The target is a metal-dependent hydrolase from unclassified Candidatus Altiarchaeales: MQMKISWLGHASIRIETMGRVIYIDPYQIEDKREDADIILITHEHYDHCDIKSVKNIRKHDTTILTTKNAGDKFSGTRNMGIMRPGDVTEIDGIRIIATHSYNINKKFHPKGSGIGFIIESEGKRIYHAGDSDLIPEMEDLQDIDVALLPIGGTYTMNVDDAVNAVKVINPRIAVPIHYGSIVGSRSDADKFLKRVTEETETRVEILENRDMEI

The starting design is a 72-residue minibinder: SHEDNIERVYRYFMRKYGVTDLDDIEDKFFDLVDENGQDMLDELLEMIADAEDAGDTAMADALEDVFGEYFV

Co-folded model of the target and the binder:
């Protein structure tokens, strides 16, 4: 009945839904959890596709869904799927939708190199943008309950851009990610919360040291 | 040149990790990141900070491009 969303730092997200465990962009996960039913990887960069972290969370029957380039790192994985923007995969009543994710005026995430994800489960839609700028395709996102948006700047959206993305997407809840580790800080998350709260109807949840249930 | 500085960064890590054949250097660098990513990330961030502290903006820019291409 409720989905549990945990921010594990940077862009790494853990979701519990329908008795299943989903990880997105595992990074710096040192515990041997071995509890992942589904692993979603937005692209091949080390801070989103940490092979050691994947090894710590996977089981024999874990499904990995990702891009071609990231997927090449998992040759020999039996349950692996390559997704492109617009592709839909359903696993155990959970729908996984790949979305566009790219930089506009930055060179490190060219169009076609990465994806974002929408997870549809229990009547909710959770959007993970990956390492995206504010892109035109975000106008087409519908009925987003939780948007997980990078705010760290330099390689992804900064706070100003992420606030504008909230205005375009109009989610019920926005969660800042991609900060506090390699780029950005808690100060950026606080600014994001202040700006979104003042300028939109969207609620912001900062998931440091706490989980969210929806 | 900027490209020469990027080549120097690649060669530094190749030597450090014992890669002597430098054909297809970018592909081999990608393999090093997969194998040694966290140690390389930590060192690369320190190298960027050191270059910035030394005022060596040309090397800092090259280090940041390698960082952005593989690690973020």
């Amino acid at each position: 009945m409720q989905m549990k969303i945990s921010w594990l730092g940077h862009a790494s997200i853990r979701i519990e839904t329908m008795g299943r465990v989903i990880y997105i962009d595992p990074y710096q996960i040192e515990d041997k959890r071995e509890d992942a039913d589904i692993i979603l990887i937005t692209h091949e960069h080390y801070d989103h596709c940490d092979i050691k972290s994947v090894k710590n969370i996977r089981k024999h029957d874990t499904t990995i869904l990702t891009t071609k380039n990231a997927g090449d790192k998992f040759s020999g994985t039996r349950n692996m799927g390559i997704m492109r923007p617009g592709d839909v995969t359903e696993i155990d009543g959970i729908r996984i939708i790949a979305t566009h994710s790219y930089n506009i005026n930055k060179k490190f995430h060219p169009k076609g190199s990465g994806i974002g994800f929408i997870i549809e489960s229990e009547g909710k839609r959770i959007y993970h943008a990956g390492d995206s700028d504010l892109i035109p395709e975000m106008e087409d996102l519908q009925d987003i309950d939780v948007a997980l948006l990078p705010i760290g700047g330099t390689y992804t959206m900064n706070v100003d851009d992420a606030v504008n993305a909230v205005k375009v997407i109009n989610p019920r809840i926005a969660v800042p990610i991609h900060y506090g580790s390699i780029v950005g800080s808690r100060s950026d998350a606080d600014k994001f919360l202040k700006r979104v709260t003042e300028e939109t109807e969207t609620r912001v949840e900062i998931l440091e040291n706490r989980d969210m249930e929806i | 040149s900027h490209e020469d500085n990027i080549e120097r960064v690649y060669r530094y890590f190749m030597r450090k990790y014992g890669v002597t054949d430098l054909d297809d250097i970018e592909d081999k660098f990608f393999d090093l990141v997969d194998e040694n990513g966290q140690d390389m990330l930590d060192e690369l961030l320190e190298m960027i900070a050191d270059a910035e502290d030394a005022g060596d903006t040309a090397m800092a820019d090259a280090l940041e491009d390698v960082f952005g291409e593989y690690f973020v």

The site is built mostly from target loops. From the binder's second helix, Val33, Gln38 and Leu41 gather around target Tyr46, while Phe30 meets target Glu44 and Asp34 pairs with target Lys73. From the third helix, Asp65 pairs with target Lys107, Phe67 rests on target Tyr155 and Ile182, and Glu69, Tyr70 and Phe71 lie along target His45 and Tyr46. The binder ends in Val72, which reaches target His45, His109, Tyr155 and Ile182. All structures and binding effects described here come from computation, not measurement.

The first mutant combines E64M and F71L in the third helix. Binder Glu64 grazes target Phe108 and Tyr155, and Phe71 lies against target Tyr46. The pair is expected to raise affinity for the target, and both edits are carried forward. Met64 brushes the same target residues plus Thr154, while Leu71 stays on Tyr46. An uncharged methionine may suit these aromatic surroundings better than glutamate, although neither edit can be credited alone.

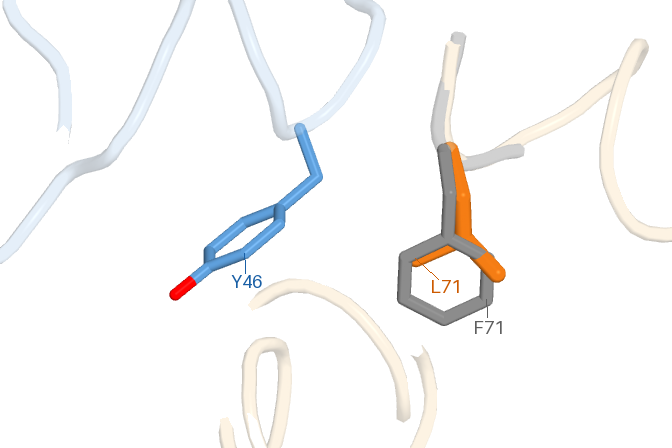
F71L beside target Tyr46, with the old side chain in gray, the new one in orange and the target in blue. Only one of the repeated predictions is pictured each time, with dashes for its possible hydrogen bonds; the text follows the consensus of the predictions, so the two can differ.

G37Y and Q38R alter neighbors in the second helix. Binder Gly37 only skims target Tyr46, whereas Gln38 lies against it, makes a backbone hydrogen bond with it, and also hydrogen-bonds to target Tyr27 and Gln28. This variant is predicted to lose much of the affinity of the best design so far. It has no reliable bound structure, but two large side chains could crowd Tyr46 and disrupt the glutamine's hydrogen bonds.

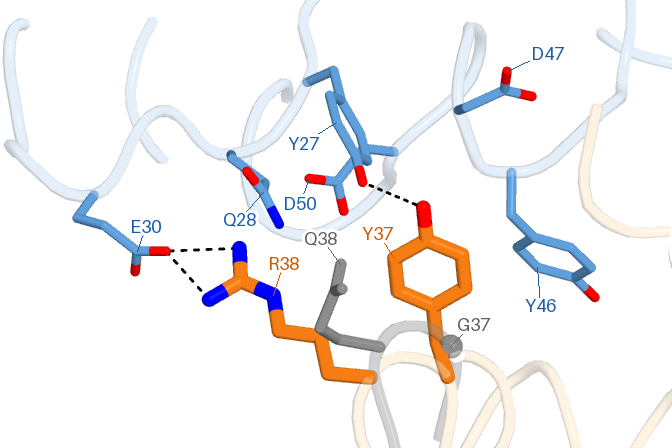
Q38R and G37Y near target Tyr27, Gln28, Tyr46 and Asp47.

The next mutant joins F30Y with G37I. In the best design so far, Phe30 lightly touches target Glu44 and Lys73, and Gly37 sits at the edge of target Tyr46. These edits make the binder bind worse in the prediction. Ile37 presses on Tyr46, Tyr30 finds no lasting contact, and the binder shifts. Its Leu45 now meets target Phe108, Thr154 and Tyr155, but Val33 leaves Tyr46 and Asp34 leaves target Ile51 and Lys73. Bulk at position 37 may push the helix out of place.

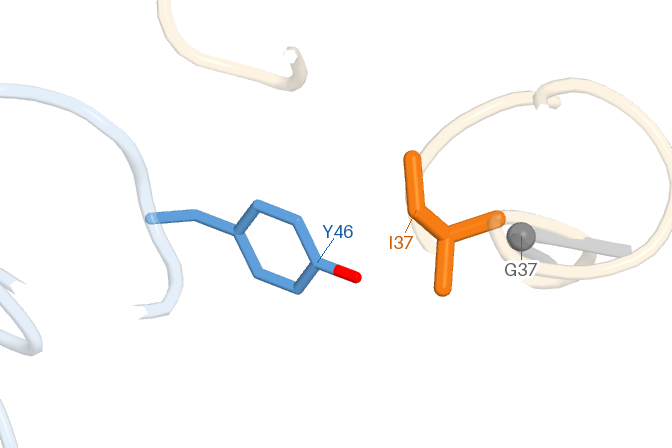
G37I beside target Tyr46, with the earlier binder superimposed on the new pose.

E43D shortens a second-helix residue that has no consistent contact with the target. With this edit, binding is expected to decrease relative to the best design so far. Asp43 makes no lasting contact either. Elsewhere, binder Leu71 gains a backbone hydrogen bond with target Asp47, Val72 settles against target Asp47 and Ile182, and Asp34 loses target Ile51. These contacts do not explain the loss, though aspartate's lower tendency to form helices may contribute.

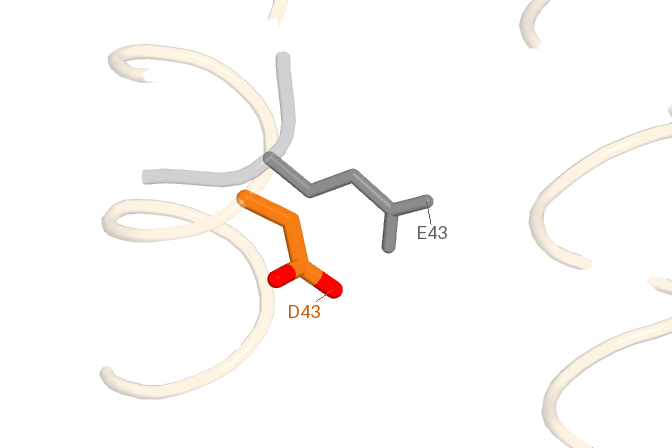
E43D in the binder, with no target residue near enough to be shown.

F67Y adds a hydroxyl to the third-helix ring that rests on target Tyr155 and Ile182. This change sharply decreases the binder's predicted affinity, and the mutant cannot be placed on the target with confidence. Because the edit stands alone, the loss can be assigned to it. The position probably lacks either room for the hydroxyl or a hydrogen-bond partner to repay its removal from water.

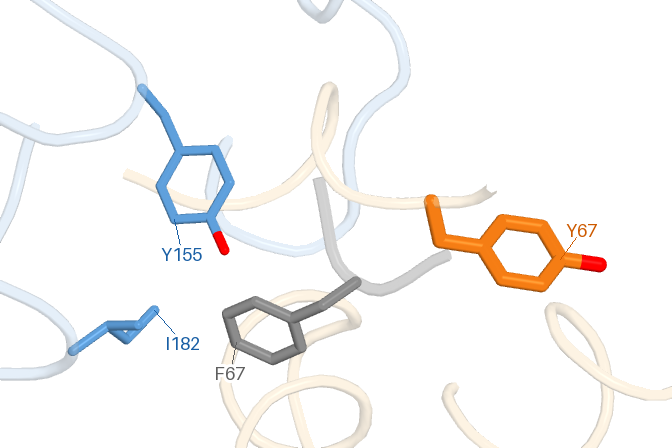
F67Y beside target Tyr155 and Ile182, with the mutant superimposed on the earlier pose.

L41F comes with V72N. Binder Leu41 contacts target Tyr46 and Ile182, while the terminal Val72 touches target Tyr155 and makes backbone hydrogen bonds with target His45 and His109. With these edits, the modelled interaction is severely undermined, and no dependable pose emerges. Phenylalanine may be too bulky at 41, or asparagine too polar at 72.

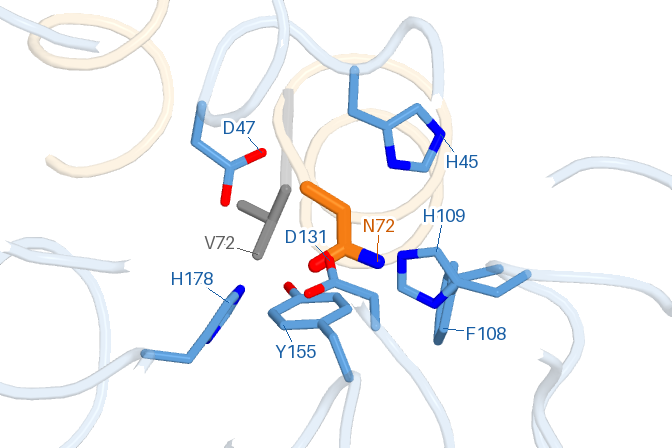
V72N among target His45, His109, Tyr155 and their neighbors, with the mutant superimposed on the earlier pose.

G68M and L71P both fall in the third helix, where Gly68 grazes target His45, Phe108 and Tyr155, and Leu71 rests on target Tyr46. The edits are expected to lower affinity greatly. The bound arrangement is uncertain, but each has a plausible cost: methionine needs space that glycine does not, and proline lacks the backbone amide hydrogen that helps hold a helix together.

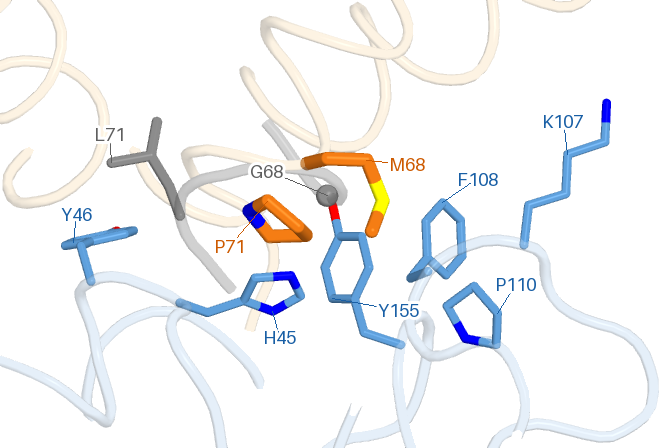
L71P and G68M near target His45, Tyr46, Phe108 and Tyr155.

Another mutant carries D65A and V72I. Binder Asp65 lies against target Lys107 in a salt bridge, and Val72 holds the chain end beside target His45, His109 and Tyr155. The variant loses a great deal of computed affinity and has no convincing pose. Alanine cannot form the salt bridge, and isoleucine may overfill the space at the terminus, so either could be responsible.

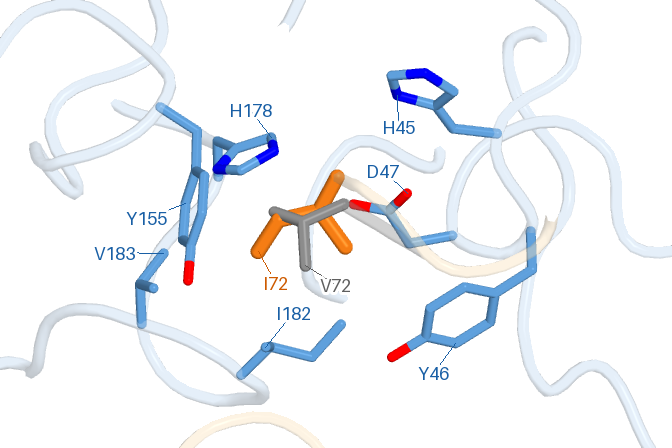
V72I near target His45, Tyr155, His178 and Ile182.

F30W enlarges the second-helix ring that makes only glancing contact with target Glu44 and Lys73. The edit is predicted to make the binder bind better, and it joins E64M and F71L in the best design so far. Trp30 lies against target Glu44, His45 and Lys73, and the backbones of binder Leu71 and target Asp47 now share a hydrogen bond. The broader indole ring probably spans a gap that phenylalanine leaves open.

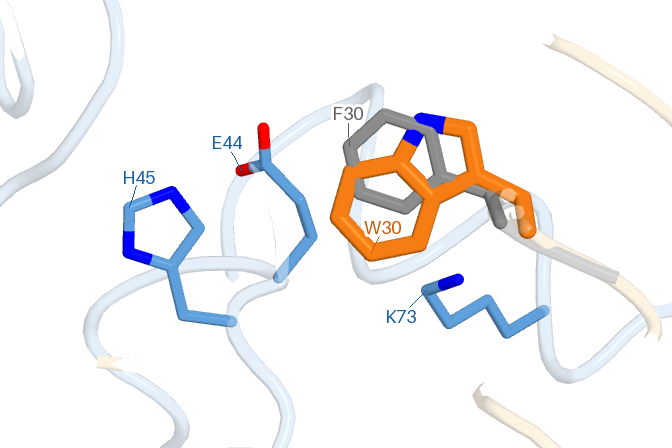
F30W with target Glu44, His45 and Lys73.

L41Y and E69K are made on this new background. Binder Leu41 touches target Tyr46 and Ile182, and Glu69 makes a backbone hydrogen bond with target His45. Binding is expected to fall far below that of the best design so far. Lys69 retains the hydrogen bond, but Tyr41 keeps Tyr46 without Ile182. Binder Val33 comes away from Tyr46, and Gln38 trades its hydrogen bond to target Tyr27 for one to Tyr46. As with L41F, an aromatic ring may fit poorly here, although the charge reversal at 69 could also matter.

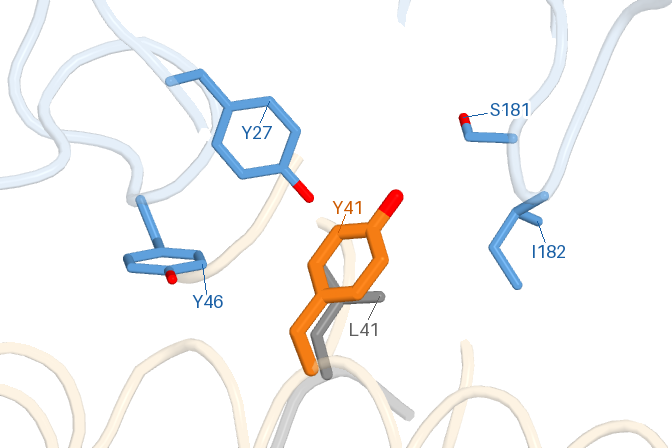
L41Y with target Tyr27, Tyr46, Ser181 and Ile182.

D34S and E69V remove two acidic side chains. Binder Asp34 rests on target Ile51 and forms a salt bridge with target Lys73, while Glu69 has its backbone bond to target His45. Together the changes decrease predicted affinity. Ser34 scarcely reaches Lys73, and binder Trp30 loses its packing there too. Val69 keeps the backbone bond and meets target Phe108, while binder Met64 and Asp65 add contacts with target Tyr155 and Lys107, respectively. The lost salt bridge may outweigh these additions.

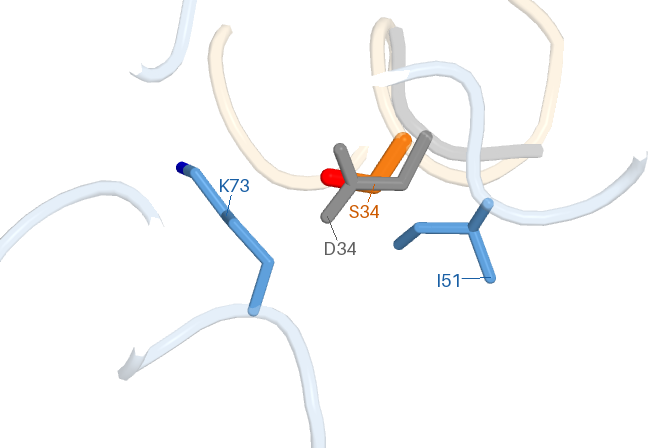
D34S with target Ile51 and Lys73.

M64L is paired with V72E. Binder Met64 brushes target Phe108, Thr154 and Tyr155, and Val72 lies on Tyr155 with a backbone bond to target His45. Owing to these edits, the computed interaction is greatly weakened. Leu64 still grazes Phe108 and Tyr155. Glu72 keeps the valine's contacts, touches target Ile182 and hydrogen-bonds to target His178, but it brings a negative charge close to target Asp47 and Asp131. Binder Leu71 also loses its backbone bond with Asp47. Charge repulsion is a likely cause, though M64L is not tested separately.

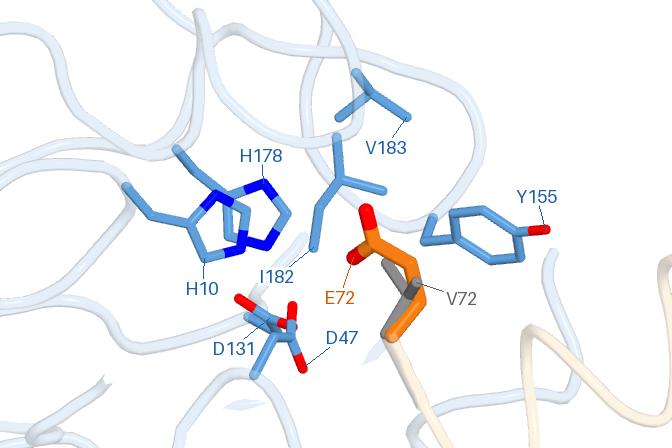
V72E among target Asp47, Asp131, Tyr155, His178 and Ile182.

F67Y returns, now with Y70H. Binder Phe67 sits on target Tyr155 and Ile182, and Tyr70 bonds backbone to backbone with target Tyr46. The pair is expected to lower affinity substantially. Both new residues preserve those contacts, which therefore leave the result unexplained, although it agrees with the effect of F67Y alone.

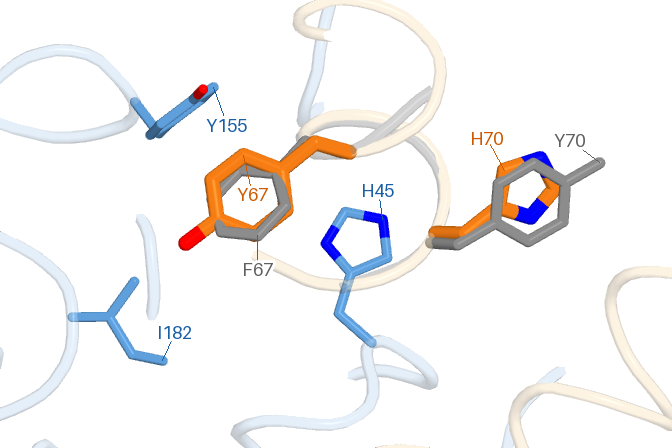
F67Y and Y70H with target His45, Tyr155 and Ile182.

F67Y is also combined with L71E. Here Phe67 again starts on target Tyr155 and Ile182, while Leu71 touches target Tyr46 and shares a backbone bond with target Asp47. This variant suffers a large loss of predicted affinity, and its placement is unreliable. Glutamate may be unwelcome so near Asp47, but the hydroxyl at 67 could be enough to account for the loss.

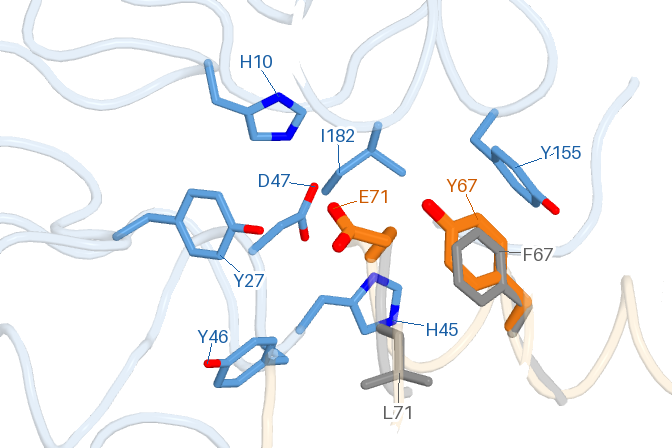
L71E and F67Y near target Tyr46, Asp47, Tyr155 and Ile182, with the mutant superimposed on the earlier pose.

E35P and L71Q affect both contacting helices. Binder Glu35 just reaches target Lys52, and Leu71 lies along target Tyr46 and Asp47. The edits make the binder bind far worse in the calculation, which yields no trustworthy pose. Proline may distort the second helix, and glutamine offers Tyr46 a more polar partner than leucine does.

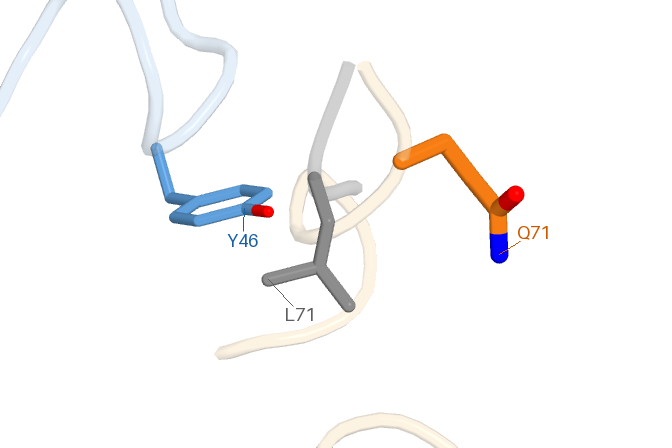
L71Q beside target Tyr46.

E35K and L71F revisit the same binder residues, the one skimming target Lys52 and the other meeting target Tyr46 and Asp47. Binding is expected to stay about level with the best design so far, and the edits are not retained. Lys35 has no persistent contact, Phe71 rests on Tyr46 without the backbone bond to Asp47, and binder Val72 gains target Ile182. Unless opposing effects cancel, position 35 tolerates a charge reversal and position 71 accepts either hydrophobic residue.

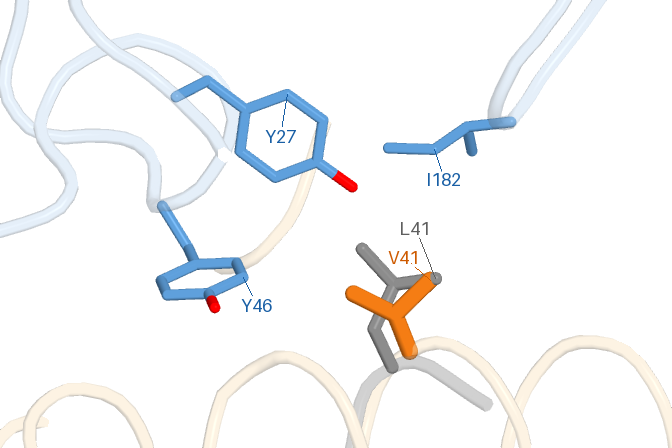
L41V with target Tyr27, Tyr46 and Ile182.



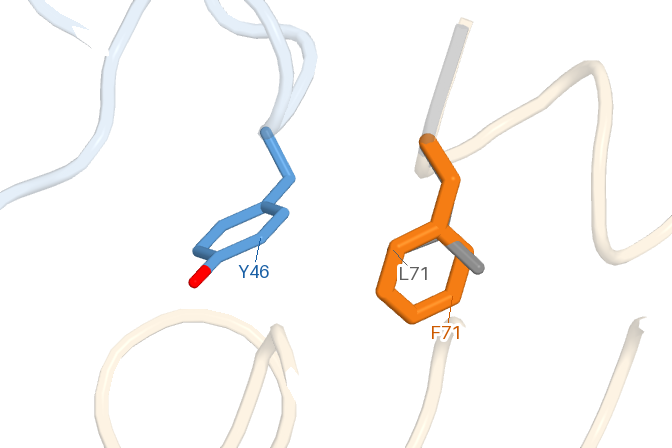
L71F beside target Tyr46.

D34A with L41V comes just before E35K and L71F in the series and is made from the same parent. Binder Asp34 engages target Ile51 and Lys73, and Leu41 touches target Tyr46 and Ile182. These changes decrease predicted affinity. Ala34 has no lasting contact, whereas Val41 keeps both partners. Binder Met64 gains a backbone bond to target Tyr155 and Val72 reaches Ile182, but Leu71 loses its bond with target Asp47. As with D34S, the missing salt bridge is a plausible cause.

F67L and L71F exchange residue types within the third helix. Binder Phe67 lies on target Tyr155 and Ile182, and Leu71 meets target Tyr46 and Asp47. With these edits the modelled interaction is reinforced, and both are kept. The new residues preserve those contacts, while binder Met64 gains a backbone bond to Tyr155, Asp65 meets target Phe108, and Val72 meets Ile182. A smaller residue at 67 may let the helix settle closer, although neither edit is tested alone.

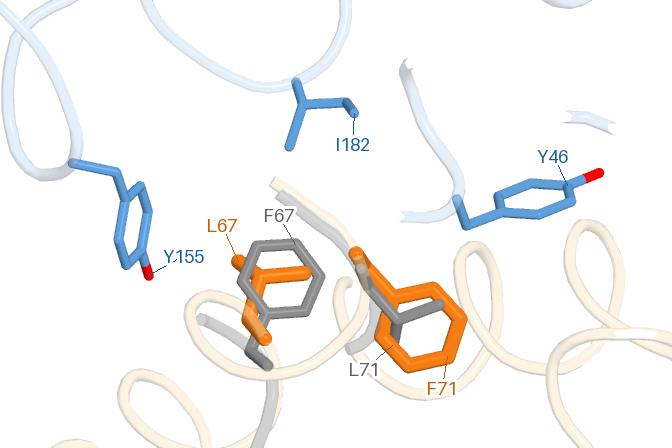
L71F and F67L with target Tyr46, Tyr155 and Ile182.

This mutant is the best overall and is predicted to bind far better than the starting design, with a confidently modelled interface. It carries F30W, E64M and F67L, with position 71 restored to phenylalanine: SHEDNIERVYRYFMRKYGVTDLDDIEDKFWDLVDENGQDMLDELLEMIADAEDAGDTAMADALMDVLGEYFV

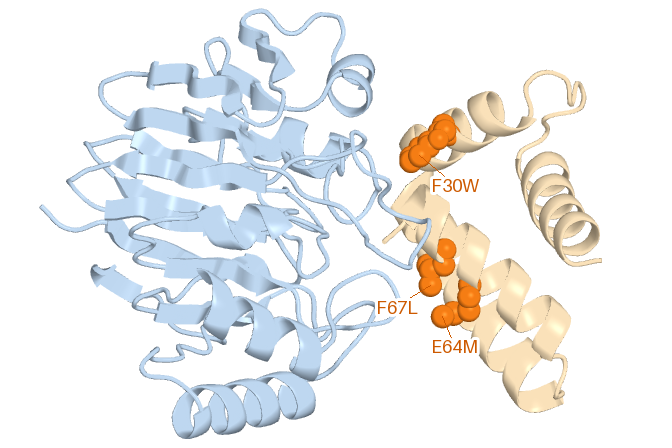
The final complex, with the target in pale blue, the binder in pale orange and side chains that differ from the start as orange spheres.

Against this target, the predictions favor closely fitted hydrophobic side chains around target Tyr46, Tyr155 and Ile182, flanked by salt bridges. On the binder's second helix, that means tryptophan at 30, valine at 33, aspartate at 34 for target Lys73, glycine at 37, a hydrogen-bonding glutamine at 38 and leucine at 41. On the third helix and terminus, it means methionine at 64, aspartate at 65 for target Lys107, leucine at 67, phenylalanine or leucine at 71 and a compact valine at 72, with the end of the chain positioned for backbone hydrogen bonds along target His45, Tyr46 and Asp47.

The predictions disfavor tyrosine at binder position 67 and aspartate at 43. Less certainly, since the evidence comes from paired edits, they also disfavor bulk at 37 or 68, aromatic rings at 41, proline in the contacting helices, loss of either salt bridge, and polar or acidic side chains at 71 and 72, near target Asp47 and Asp131.